The target is RsfS, a bacterial ribosomal silencing factor, here from Acidobacteriota. Its site spans a sheet of strands, a neighbouring loop and a helical stretch rich in aromatic and leucine side chains.

Target sequence: MDAEIFSRLQKVVAAMEAKKAYHLLALDVSGKTSIADAFVLCSVASSRQAQAVADEVDRVLAQAGVHALSVEGYLHGTWILMDYGDFVLHIFQEDRREYYGLERLWGDAPDITAALRPPQSL

Starting minibinder, 69 residues: SREELVRLINEQLKYFLDYVGNPDEELVEKILNGEPVDEEDVERFIGMGVEGPVRYMAYSLLDLLRRNR

Predicted structure:
Amino acid sequence: MDAEIFSRLQKVVAAMEAKKAYHLLALDVSGKTSIADAFVLCSVASSRQAQAVADEVDRVLAQAGVHALSVEGYLHGTWILMDYGDFVLHIFQEDRREYYGLERLWGDAPDITAALRPPQSL
Amino acid sequence: SREELVRLINEQLKYFLDYVGNPDEELVEKILNGEPVDEEDVERFIGMGVEGPVRYMAYSLLDLLRRNR
């Protein structure tokens, strides 16, 4: 995976955690699809939280000059998709995530979630 | 395997049927019956007026089929 993409994904994960998103899952799909190099999924409890996560990701990446190509579903807040070209973010209310089960399509893709987090210290 | 991928795609399209605006009756029945779908079927699904995240994901499903011929 390109180091610049990896750095941007680290910012995404930090933004999602800052807004209390949970069940974060980042998949390296570069060998599975030509659409993107990574998919990042997270869960939220409400439409307001979904919008807050999307806003924080947009803010953090925009500071680095990175902008989404498209954002879908923002107003409803049940499933927000943010397409950055090299990676795609999915922000789900938990019941929607379970209903669609999208991660099953790439279930054999490498899980890079832990690698995107900074080392934990006690 | 392509066979497992096609089964997973069929399951996804079933859930996405709630978002179609212009249903193609033959395709809807094919999806609901669990009949194997191909690239042409996914293209037809997109033409049923899907919008938002579902439309984006339908294109992703099409790409998966194309990569796993």

All structures and effects on binding here are computed predictions, plausible but unmeasured. Each trial alters the working design, the best so far, and is compared with it. Residues are the binder's unless marked as the target's.

## Trial 1: Positions 52 and 57

After Gly52 to Lys and Met57 to Trp, is the binder predicted to attach better?

Result: No, less well. Met57, on helix 4, rests against target Trp79, His90 and Leu102, while loop residue Gly52 grazes target Glu72. The larger replacements may crowd these spots, but the variant cannot be placed reliably.

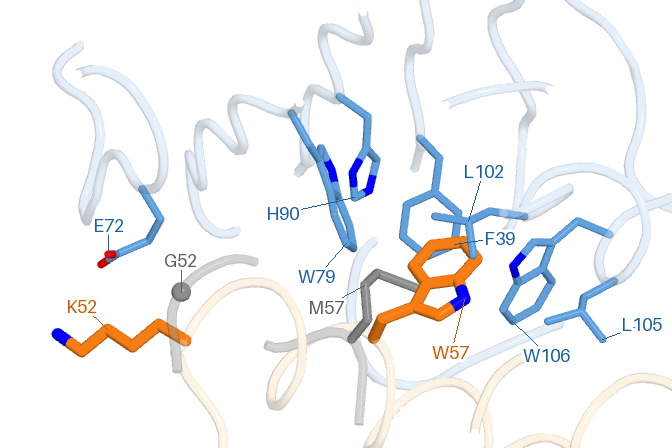
Met57 to Trp and Gly52 to Lys near target Glu72, Trp79 and His90, with old side chains gray, new ones orange and target residues blue. Here and below, any dashes link polar atoms that lie close in one sampled model; the discussion ignores those that don't recur across predictions.

## Trial 2: Positions 11 and 61

Are Glu11 to Asp and Leu61 to Phe likely to harm binding?

Result: No, they are predicted to be neutral. The shorter Asp11, on helix 1, loses a salt bridge to target Arg104, which therefore seems dispensable. Phe61 meets target Leu105 as leucine does. The starting design stays.

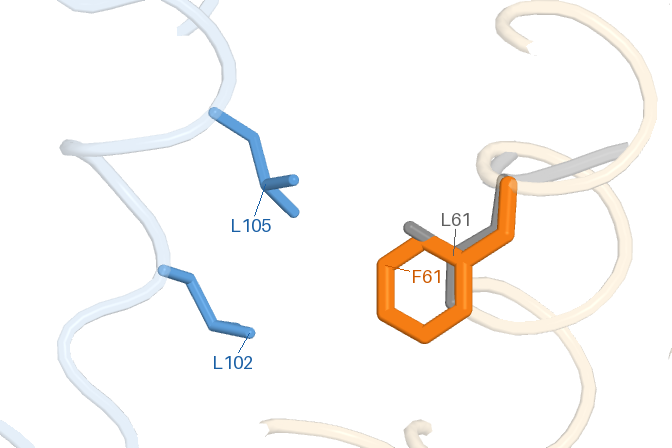
Leu61 to Phe beside target Leu102 and Leu105.

## Trial 3: Positions 32 and 54

Would Leu32 to Glu with Val54 to Ala make a stronger or weaker candidate?

Result: Neither; predicted binding seems equivalent, so neither is kept. Position 32, on helix 2, makes no lasting target contact, and either side chain at 54 only brushes target Trp79.

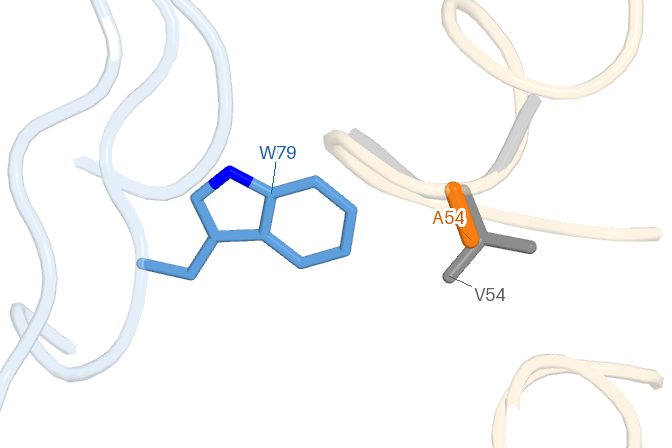
Val54 to Ala beside target Trp79.

## Trial 4: Positions 15 and 19

Does the binder gain or lose affinity with Tyr15 to Lys and Tyr19 to Phe?

Result: It gains predicted affinity, and both substitutions carry forward. Lys15 still lies against target Tyr99 and Tyr100, and adds a hydrogen bond to the former's backbone. Phe19, lacking a hydroxyl, loses its hydrogen bond to target Tyr100 but stays packed there. Either change could be responsible.

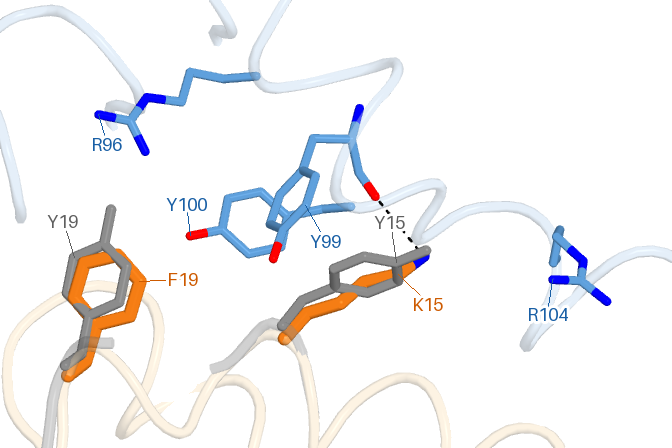
Tyr15 to Lys and Tyr19 to Phe near target Tyr99 and Tyr100.

## Trial 5: Positions 18 and 67

How do Asp18 to His and Arg67 to Met look for binding?

Result: Unremarkable, with predicted binding about unchanged. His18 only skims target Tyr99. Met67 still touches target Thr33 but loses arginine's hydrogen bond to the target's Lys32 backbone, apparently at little cost. Neither is kept.

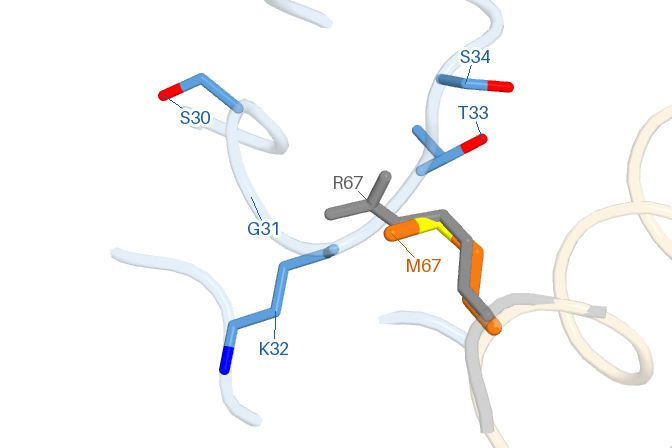
Arg67 to Met beside target Lys32 and Thr33.

## Trial 6: Positions 9, 19 and 52

Is attachment expected to improve after Ile9 to Val, Phe19 to Tyr and Gly52 to Asn?

Result: No, it weakens. Tyr19 hydrogen-bonds to target Arg96 and Tyr100, and Asn52 to target Glu72. However, Pro53 loses its contact with that glutamate, and Val9 no longer grazes target Leu105. The added hydrogen bonds may not repay the disturbed packing.

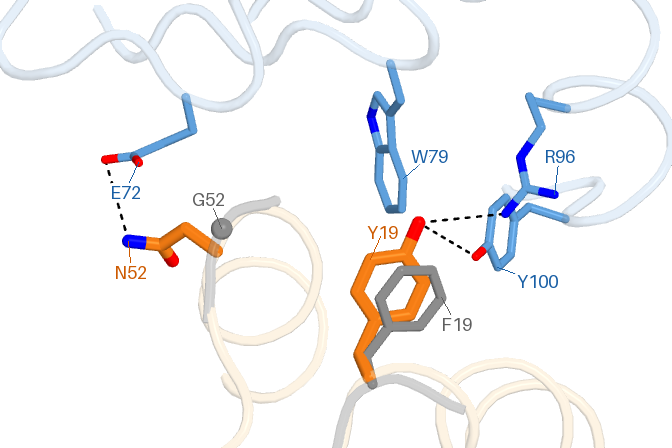
Phe19 to Tyr and Gly52 to Asn near target Glu72, Arg96 and Tyr100.

## Trial 7: Positions 8 and 60

Are Leu8 to Ile and Ser60 to Val likely to be harmful?

Result: No, the predicted benefit is large, and both join the working design. Ser60 touches only target Trp106, whereas valine also reaches target Ile35 and Phe39, plausibly suiting this oily patch better than a hydroxyl does. Ile8 settles more firmly on target Leu105, so the credit cannot be separated.

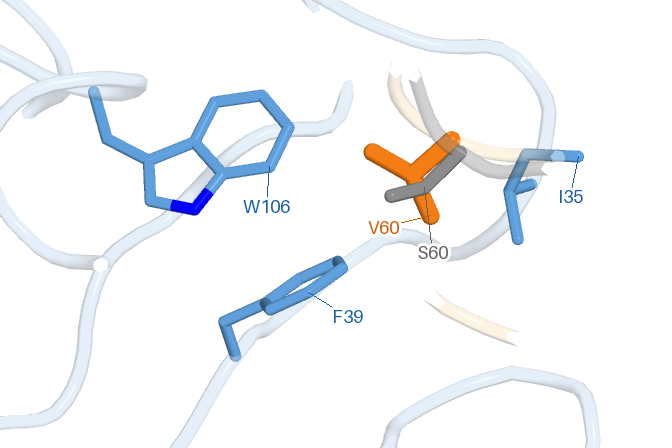
Ser60 to Val among target Ile35, Phe39 and Trp106.

## Trial 8: Positions 15, 64 and 67

Would Lys15 to Gly, Leu64 to Phe and Arg67 to Glu give a stronger or weaker candidate?

Result: Far weaker, by prediction. Gly15 surrenders most contact with target Tyr99 and Tyr100. Glu67 hydrogen-bonds to target Ser34 while Asp63 loses its bonds there, suggesting that the two acids compete. Phe64 keeps leucine's partners.

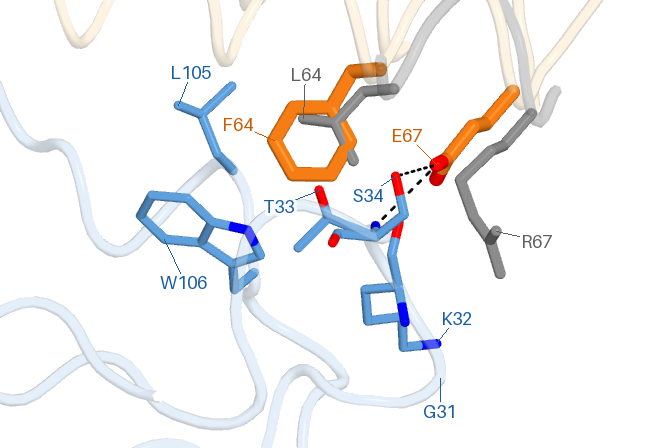
Arg67 to Glu and Leu64 to Phe near target Ser34, Leu105 and Trp106.

## Trial 9: Positions 12 and 15

Is affinity gained or lost with Gln12 to Ile and Lys15 to Arg?

Result: Neither; modelled affinity is conserved. Ile12 trades a hydrogen bond to the target's Tyr100 backbone for nonpolar contact with target Leu102 and Leu105. Arg15 preserves lysine's bond to the target's Tyr99 backbone. The working design stands.

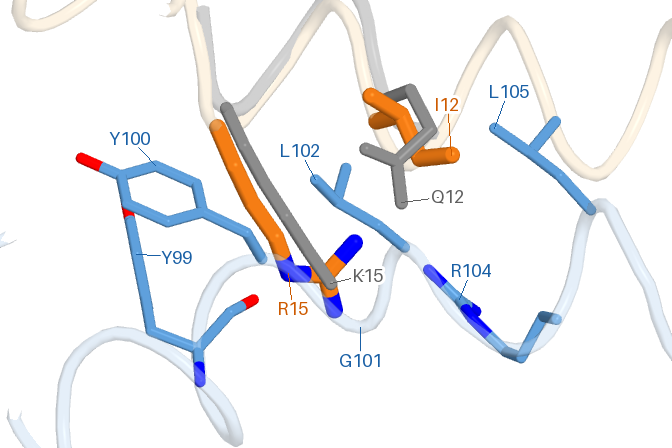
Gln12 to Ile and Lys15 to Arg near target Tyr99, Leu102 and Leu105.

## Trial 10: Positions 8, 56 and 57

How does binding look with Ile8 to Leu, Tyr56 to Trp and Met57 to Phe?

Result: Poor; predicted binding deteriorates sharply. Phe57 loses methionine's contacts with target Phe39, Trp79 and His90, and Trp56 loses target Asp83. Leu8 still meets target Leu105. A rigid ring at 57 may fail to fit where flexible methionine does.

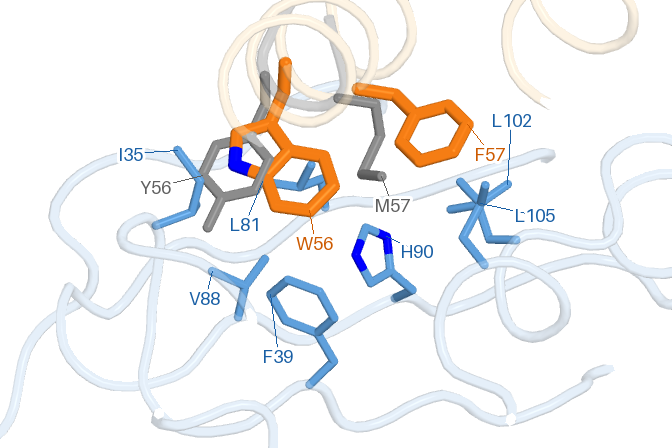
Tyr56 to Trp and Met57 to Phe near target Phe39, His90 and Leu102.

## Trial 11: Positions 12, 52 and 63

After Gln12 to Leu, Gly52 to His and Asp63 to His, does the binder attach better?

Result: No, it is predicted to attach far less well. Asp63 hydrogen-bonds to target Thr33 and Ser34, an arrangement histidine may not reproduce. With no dependable placement for the variant, the cause remains uncertain.

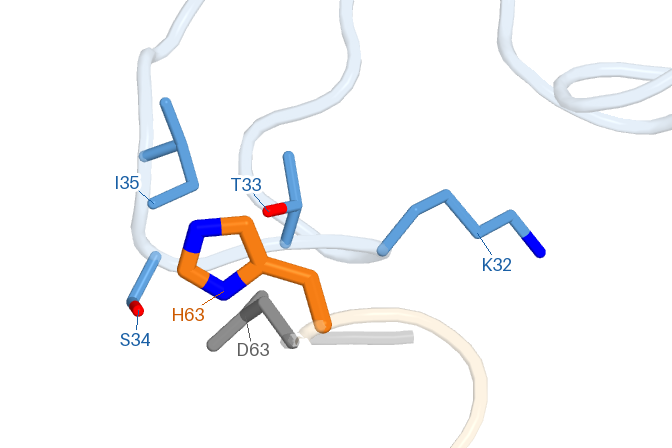
Asp63 to His, overlaid on the earlier design's pose, beside target Thr33 and Ser34.

## Trial 12: Positions 19 and 52

Is binding likely to suffer from Phe19 to Ile and Gly52 to Lys?

Result: Yes, the predicted harm is large. Ile19 scarcely reaches target Tyr100, where the phenylalanine ring packs. Lys52 lies against target Glu72 but forms no salt bridge. Losing the ring, or glycine's backbone freedom, could explain the drop.

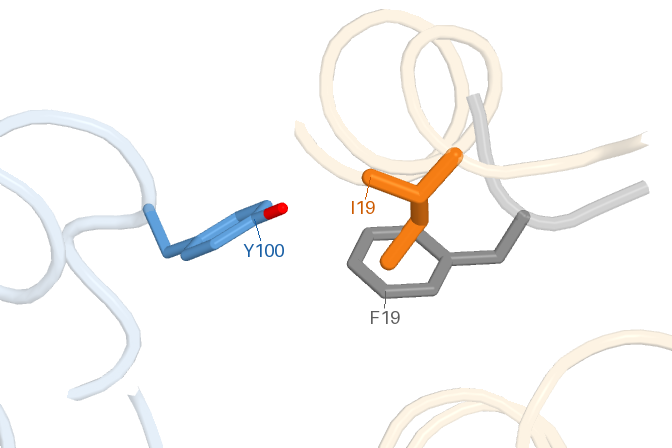
Phe19 to Ile beside target Tyr100.

## Trial 13: Positions 57 and 64

Would Met57 to Arg and Leu64 to Arg strengthen or weaken the candidate?

Result: Its predicted binding is far weaker. Met57 sits among largely nonpolar side chains, and Leu64 covers target Leu105 and Trp106. Burying charges there is probably costly, though no trustworthy structure emerges to show it.

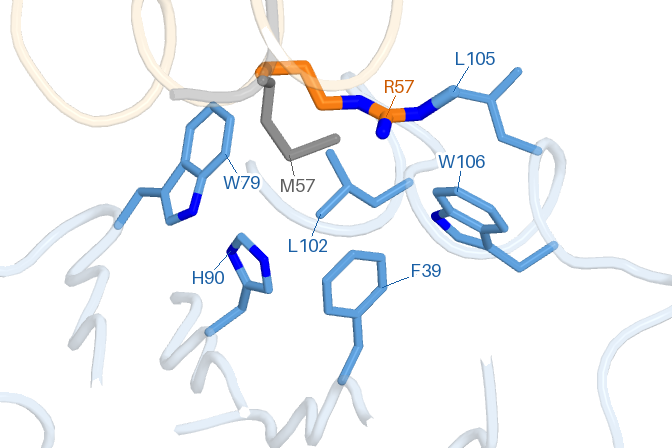
Met57 to Arg among target Phe39, Trp79, His90 and Leu102.

## Trial 14: Positions 64 and 67

Do Leu64 to Phe and Arg67 to Ser raise or lower affinity?

Result: They lower computed affinity greatly. Ser67 lets go of the target loop, Phe64 spreads onto target Lys32 and Thr33, and Val60 loses target Trp106. Since methionine is tolerated at 67, the bulky ring is a reasonable suspect, although serine's shortness may also matter.

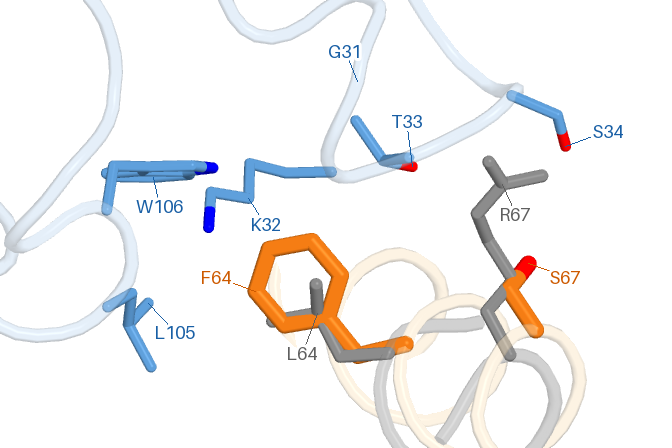
Leu64 to Phe and Arg67 to Ser near target Lys32, Thr33 and Trp106.

## Trial 15: Positions 15 and 64

What is the outlook for binding with Lys15 to Arg and Leu64 to Val?

Result: Poor; modelled binding deteriorates. The shorter Val64 keeps target Trp106 but misses target Leu105. Arg15 here lacks the bond to the target's Tyr99 backbone, and Glu11 loses its salt bridge. Either substitution may contribute.

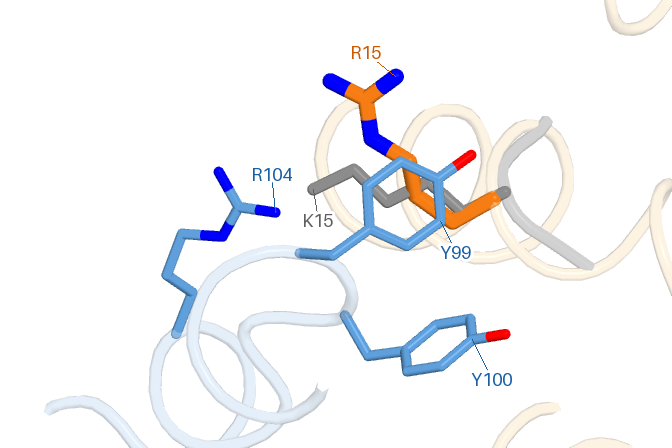
Lys15 to Arg near target Tyr99, Tyr100 and Arg104.

## Trial 16: Positions 12, 18 and 54

Does the binder attach better after Gln12 to Ile, Asp18 to Glu and Val54 to Ala?

Result: Yes, far better in the prediction, and all three are kept. Ile12 lies against target Leu102 and Leu105, and the longer Glu18 hydrogen-bonds to target Tyr100. Ala54 withdraws from target Trp79 as Phe19 gains contact with it. Ile12 and Ala54 each appear in earlier neutral trials, so Glu18 or the combination may matter.

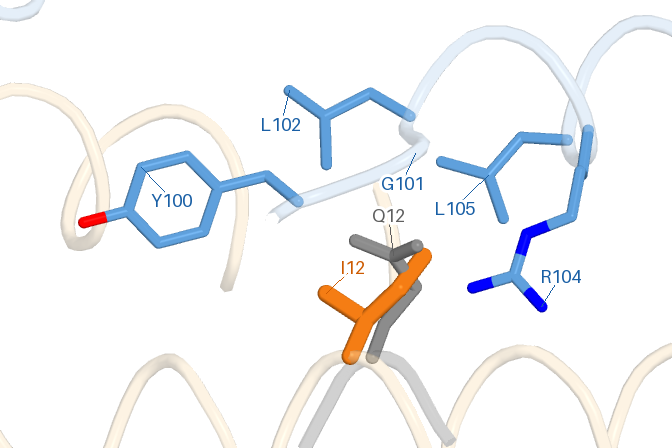
Gln12 to Ile near target Tyr100, Leu102 and Leu105.

## Trial 17: Positions 15 and 54

Are Lys15 to Leu and Ala54 to Ile likely to harm binding?

Result: Yes, severe harm is predicted. Leucine cannot make lysine's hydrogen bond to the target's Tyr99 backbone. Ile54 presses on target Trp79, perhaps displacing Phe19, which loses both target Trp79 and Tyr100.

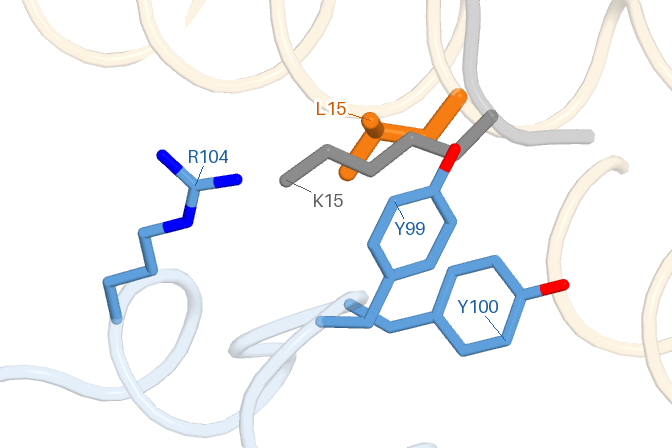
Lys15 to Leu beside target Tyr99 and Tyr100.

## What this target wants

The best design comes from trial 16 and is predicted to bind far better than the start. It carries Ile8, Ile12, Lys15, Glu18, Phe19, Ala54 and Val60.

Final sequence: SREELVRIINEILKKFLEFVGNPDEELVEKILNGEPVDEEDVERFIGMGVEGPARYMAYVLLDLLRRNR

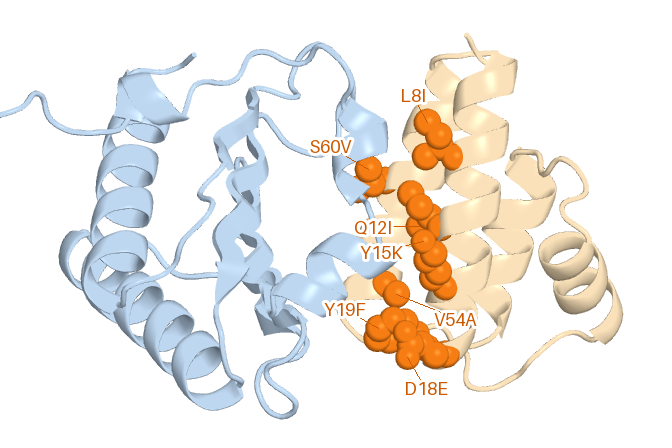
The final complex, target pale blue and binder pale orange, with side chains that differ from the start as orange spheres.

On helix 4, the predictions favor closely fitted, mostly nonpolar side chains: Pro53, Tyr56 and flexible Met57 over the target's strands, Val60 against target Ile35 and Trp106, and Leu64 on target Leu105 and Trp106. Asp63 supplies hydrogen bonds to the target loop.

On helix 1, they favor branched nonpolar residues at 8 and 12 against the target's leucines. Around target Tyr99 and Tyr100, they favor phenylalanine at 19 and long hydrogen-bonding side chains, Lys15 and Glu18.

They disfavor replacing Gly52 or Asp63, putting rings or charge at 57, resizing or charging Leu64, and removing the hydrogen-bond donor at 15 or the ring at 19. Because every trial combines substitutions, each preference remains an inference.